The surface that this nanobody covers on its target, the tail terminator, consists of a helix face with acidic residues at one end, the tip of another helix, and neighbouring loops and strands. All structures and outcomes here are computed, and none has been confirmed by experiment.

Target sequence: MFRDYLADQMPGVRVSGDVPAAVPAQLVTIRQVPAGSTDKPRHFGWRRLILRCRHRDGEIAAGGLAETVRDLMVESKYAGLGVRDIDVIGEPGRFDDPDDSTPWFQLTVDALFKSKHTTTTE

Starting binder: QVQLQESGGGLVQAGGSLRLSCTTSGRTSSIHAMSWFRQAPGEEREFVGAINWEDGKTYYADSVKGRFTISRDNAKNTFYLQMNSLKTEDTAVYYCAAATFFITKRSSLYDYWGQGTQVTVSS

The predicted pose of the binder on its target:
């Protein structure tokens, strides 16, 4: 869903759940984290997603990729994906991996999915 | 810092072919990818396809896949869009654009643009 959406919008950027063994030049990882505890009372169906962005050309490129991913995630509610709302709860920021000298950027979003039910509508 | 100029537009009948060119100049060493976009009147710019400058891989919108081919000639700093089996819905102003870091279908994220060339496909 979000993986295919992001990959479609950024041709040539690898989008995956895990870091591949052969790390691509342009990578976005997306992982759903448990939504058992949320600070949004009475919001059922929210899912928390962590997105991390890496680019071989370094910090400016990775930061630009993260800002693009942020905007694409916000726009996903207009993309026919069954997304009702997106709340960016962690803006793109530098995220350092001690085992990787190439900078990463991380953002965190909450996504609310539309209920899939049929009602009589005009 | 990077200048782009399209050429090759014109009037063609449906089923016909046309080749667009985009000539690059200036500090072209900073280019990561070159993309084609198109815009019909009253519509937003639509991604057509792109080529990664480093590895030569090409990408196409579903609406043109199999009909359009992107190529480059590094000796002439020229980037091409070969358009075959043209349809009336391909009528638009075609723009080349350059990206510094990665390809995206979002036109607002491209730093450098040409002036555009009109393609008109008559039925």

Residues are numbered sequentially along each chain, not by an antibody scheme. At the start, the binder's CDR3 loop lies across target helix residues I60 to E75 and reaches target D8, Q9, P11 and H55, while CDR2 meets target P11, G12 and R56.

The first candidate is I103->F/R106->Y, and with these replacements affinity will probably drop sharply. Binder I103 rests against target P11, while binder R106 lies on target L72 and forms a salt bridge with E75. With aromatic rings at both positions, the binder cannot be placed reliably. Added bulk or lost charge could be responsible, and the starting design stays.

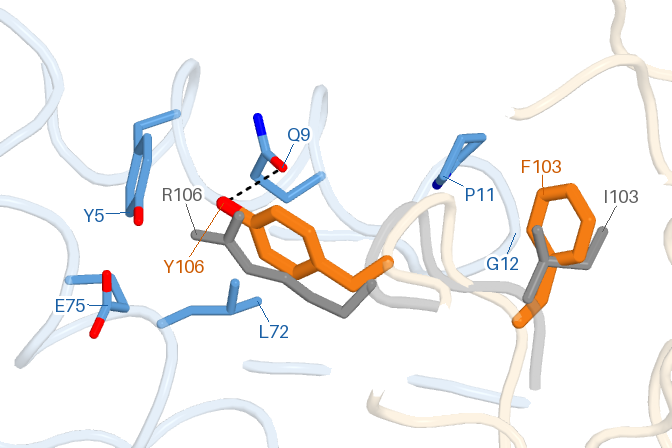
Binder I103->F/R106->Y near target P11, L72 and E75, with old side chains gray, new ones orange and target residues blue. Each close-up shows one of several predicted models, with close polar atoms joined by dashes; some don't hold up in repeat predictions, and the text doesn't count them.

The pair F102->S/R106->L is predicted to underperform the starting design by a wide margin. Binder F102 covers target G64, L65 and T68, where glycine leaves room for a ring to lie close to the helix. Serine trades that packing for a hydrogen bond to target Q26. Binder L106 touches target L72 and E75 but cannot form a salt bridge, and binder F101 loses its backbone hydrogen bond to target H55. The new packing nearby apparently cannot compensate.

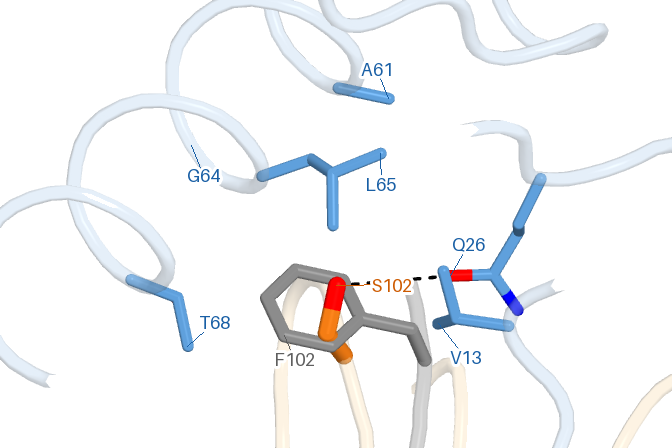
Binder F102->S among target Q26, G64, L65 and T68.

Against the target, the W53->L/F101->H candidate is predicted to perform better than the starting design, and becomes the best design so far. Binder H101 keeps the backbone hydrogen bond to target H55 and the packing against A61, though it lets go of I60. Binder R106 gains a salt bridge to target D71, while binder position 53 has no lasting contact before or after. A smaller, polar ring may suit the site beside target H55 and D57, but neither replacement can be credited alone.

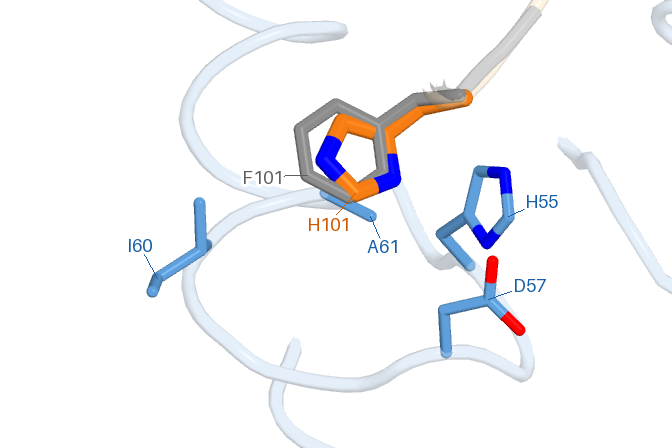
Binder F101->H beside target H55, D57, I60 and A61.

With H101->Q/T104->G in place, predicted binding falls steeply. Binder H101 engages target H55 and A61, and binder T104 hydrogen-bonds to the backbone of target Q9, but the candidate finds no dependable position on the target. Losing a ring while adding a flexible glycine may leave CDR3 too loose.

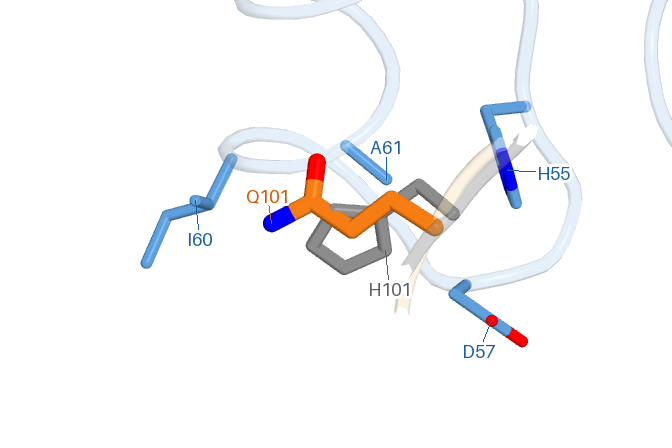
Binder H101->Q with target H55, D57, I60 and A61.

Next comes F102->Y/K105->L, which badly hurts computed binding. Binder K105 forms a salt bridge with target D8, hydrogen-bonds to the backbones of D8 and Q9, and lies against P11. Leucine removes its charge, while tyrosine adds a hydroxyl to the ring on the target helix. No trustworthy complex emerges to show which matters more.

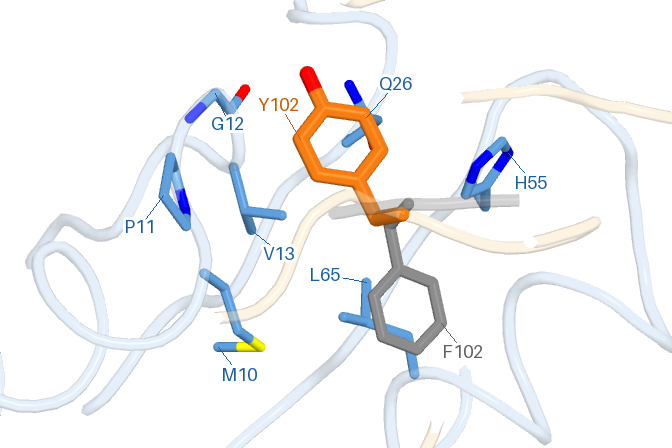
Binder F102->Y, laid onto the earlier design's pose, near target V13, Q26, H55 and L65.

If H101->E is applied to the binder, binding is expected to go far down. Glutamate retains both the backbone hydrogen bond to target H55 and the contact with A61, so the contacts do not explain the result. A negative charge near target D57 may be unwelcome, or the ring itself may matter.

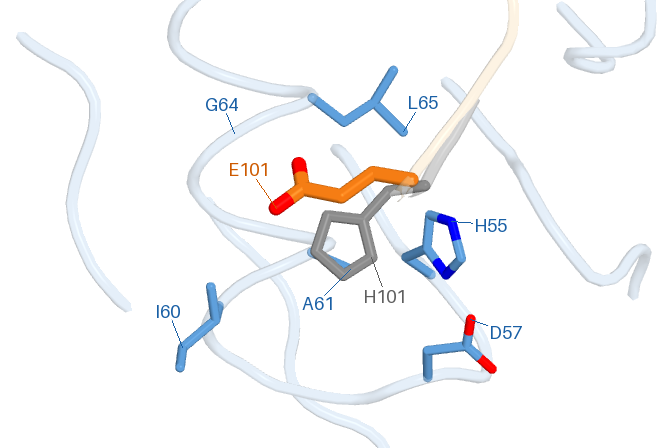
Binder H101->E near target H55, D57 and A61.

In the event of S108->N, predicted affinity stays about where it is. Neither side chain makes steady contact with the target, which may be why this polar exchange is tolerated, although binder R106 loses its salt bridge to target D71. The replacement is not carried forward.

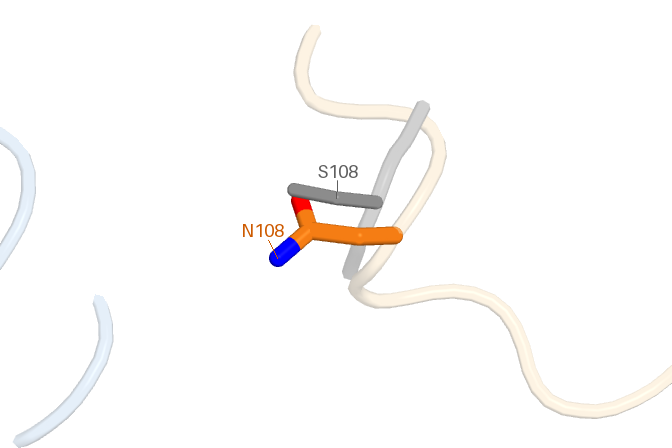
Binder S108->N, with no target residue close enough to draw.

The single replacement F102->S is predicted to fall far short of the best design so far. The ring's packing against target G64, L65 and T68 gives way to a hydrogen bond from the serine's backbone to T68. Binder H101 also releases target H55 and A61, and binder R106 loses its pairing with target D71. Because only one residue changes, this suggests that the phenylalanine also helps seat the surrounding loop.

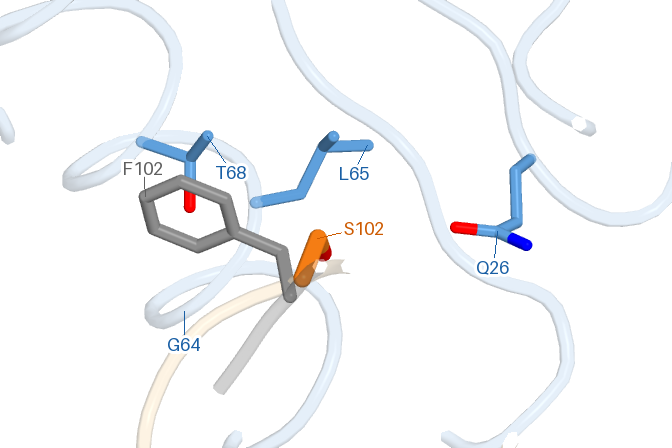
Binder F102->S, with the old binder laid onto the new pose, near target Q26, G64, L65 and T68.

The F102->L/K105->S candidate performs far worse in the prediction than the best design so far, and its placement is uncertain. Leucine is hydrophobic but lacks the flat face that binder F102 presents to the target helix. Serine has neither the reach nor the charge that binder K105 brings to target D8. Either loss could matter.

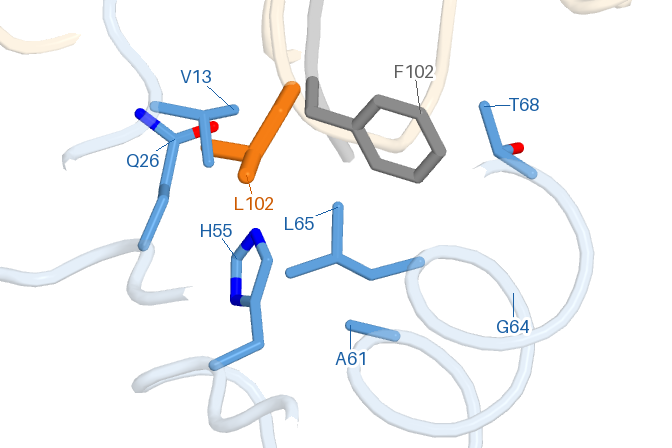
Binder F102->L, laid onto the earlier design's pose, near target G64, L65 and T68.

With N52->V/A99->I in place, predicted binding rises, and both replacements join the best design so far. Binder N52 only grazes target Q26, and binder A99, V52 and I99 make no sustained target contact. The new interaction lies elsewhere: binder H32, in CDR1, hydrogen-bonds to target Q26. The branched, hydrophobic side chains may help by shaping the binder's loops, though their separate effects are unknown.

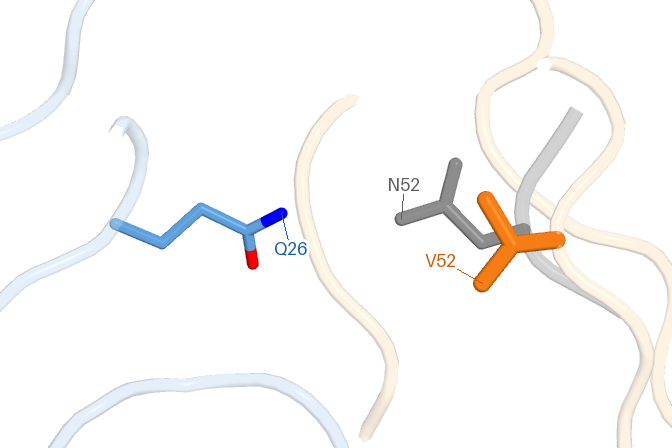
Binder N52->V near target Q26.

Binding is next computed for L109->N, which helps and is carried forward. Binder L109 leans on target T68, whereas asparagine hydrogen-bonds to it. Threonine offers a hydroxyl as well as a methyl group, so a polar partner of similar size plausibly fits better here. Binder R106 also gains packing against target D71, while the salt bridge between binder E54 and target R56 disappears, suggesting that it is dispensable.

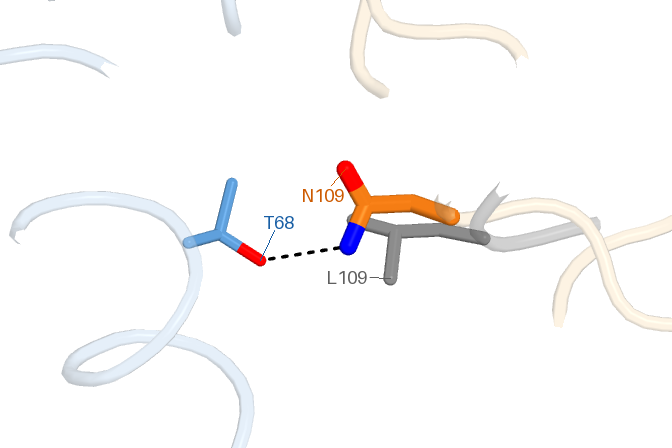
Binder L109->N beside target T68.

If the binder takes F102->Y/K105->R, binding is expected to go down. Binder Y102 preserves the helix packing and adds hydrogen bonds to target T68 and the backbone of G64. Binder R105 keeps the salt bridge to target D8 and the backbone pairing with Q9, but loses the hydrogen bond to D8's backbone and the contact with P11. Lysine's shape may matter as well as its charge, or burying the tyrosine hydroxyl may cost more than its bonds return.

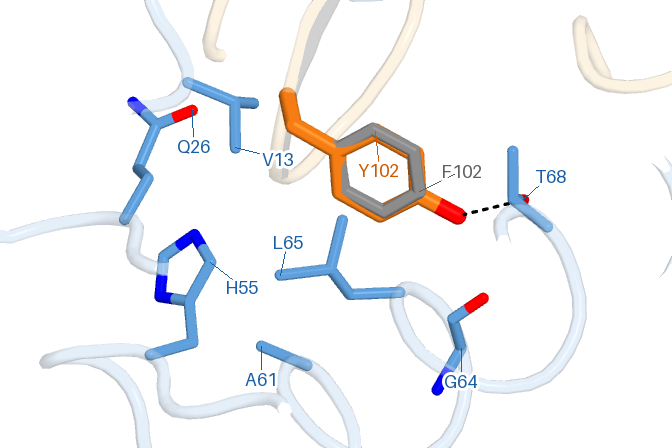
Binder F102->Y among target G64, L65 and T68.

In the event of I103->L/K105->N, affinity is predicted to decrease greatly. Binder L103 still meets target P11, and binder N105 keeps the hydrogen bonds to the target backbone at D8 and Q9 but loses the salt bridge and packing with D8. Binder E54 regains target R56, while binder H32 loses target Q26. Binder H101 gives up packing with target H55 and a hydrogen bond to D57, both present in the best design so far. The missing charge is a plausible cause, but it is not tested alone.

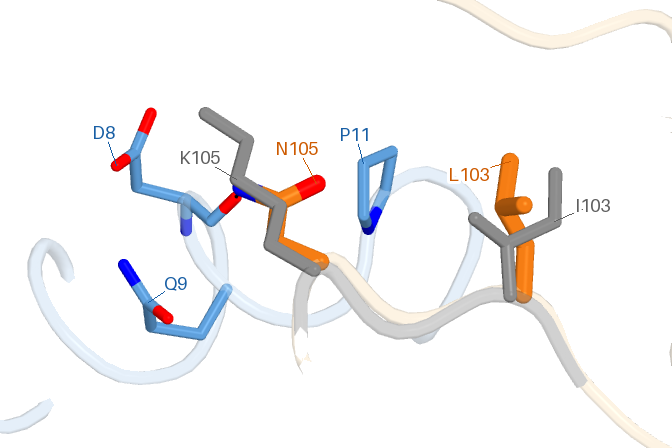
Binder I103->L/K105->N near target D8, Q9 and P11.

The pair Y59->I/H101->Q is predicted to trail the best design so far by a long way. Binder Y59 spans target P11 and G12, whereas isoleucine reaches only P11. Binder Q101 keeps the backbone hydrogen bond to target H55 and the contact with A61, but neither packs against H55 nor bonds to D57. Both positions lose a ring, and either may need that broad surface.

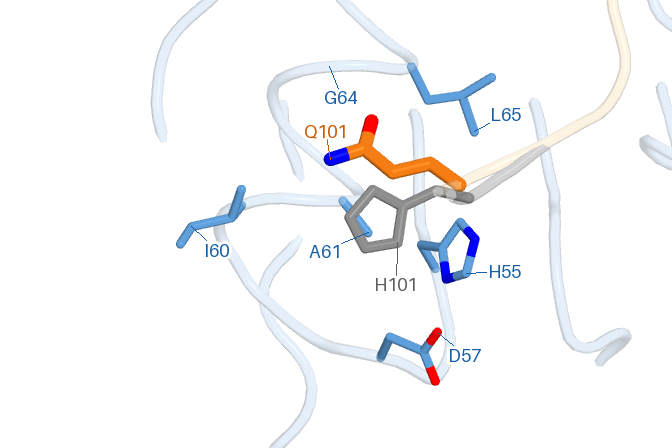
Binder H101->Q near target H55, D57 and A61.

Against the target, the T104->L/R106->Y candidate is modelled as performing far worse than the best design so far. Binder T104 by now only brushes target Q9, M10 and T68, and leucine instead presses on P11. Binder Y106 has no stable contact where arginine held target D71, L72 and E75. The binder shifts, making new contacts with target P11, G12 and A25 while its H101 leaves target H55. Lost salt bridges or crowding by the leucine could drive that movement.

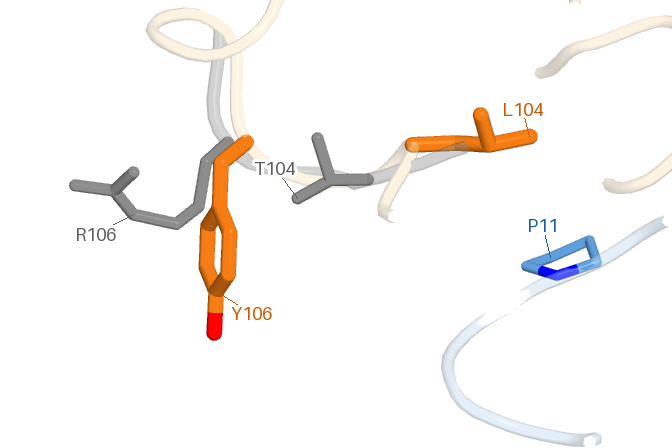
Binder T104->L/R106->Y, with the old binder laid onto the new pose and target P11 drawn.

The best design overall carries N52->V/W53->L/A99->I/F101->H/L109->N. It is predicted to bind far better than the start, and its interface is modelled with confidence.

Final binder: QVQLQESGGGLVQAGGSLRLSCTTSGRTSSIHAMSWFRQAPGEEREFVGAIVLEDGKTYYADSVKGRFTISRDNAKNTFYLQMNSLKTEDTAVYYCAAITHFITKRSSNYDYWGQGTQVTVSS

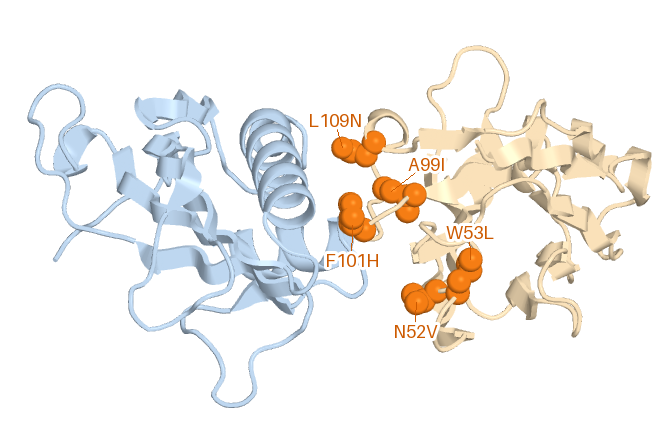
The whole final complex, with the target pale blue, the binder pale orange and side chains that differ from the start as orange spheres.

The predictions favor an interface carried by CDR3. They prefer phenylalanine at binder position 102 against target G64, L65 and T68, and histidine at binder position 101 beside target H55, D57 and A61. Positive side chains face the target's acids, with binder K105 at target D8 and binder R106 at target D71 and E75, although those two are only ever replaced alongside other residues. Binder Y59 and I103 supply hydrophobic cover for target P11, while binder N109 and H32 offer hydrogen bonds to target T68 and Q26, respectively. Aliphatic residues at binder positions 52, 53 and 99 accompany predicted gains without steady target contact. On this evidence, the things to avoid in the binder are removing the ring at 101 or 102, placing an acid at 101, and giving up the positive charge at 105 or 106.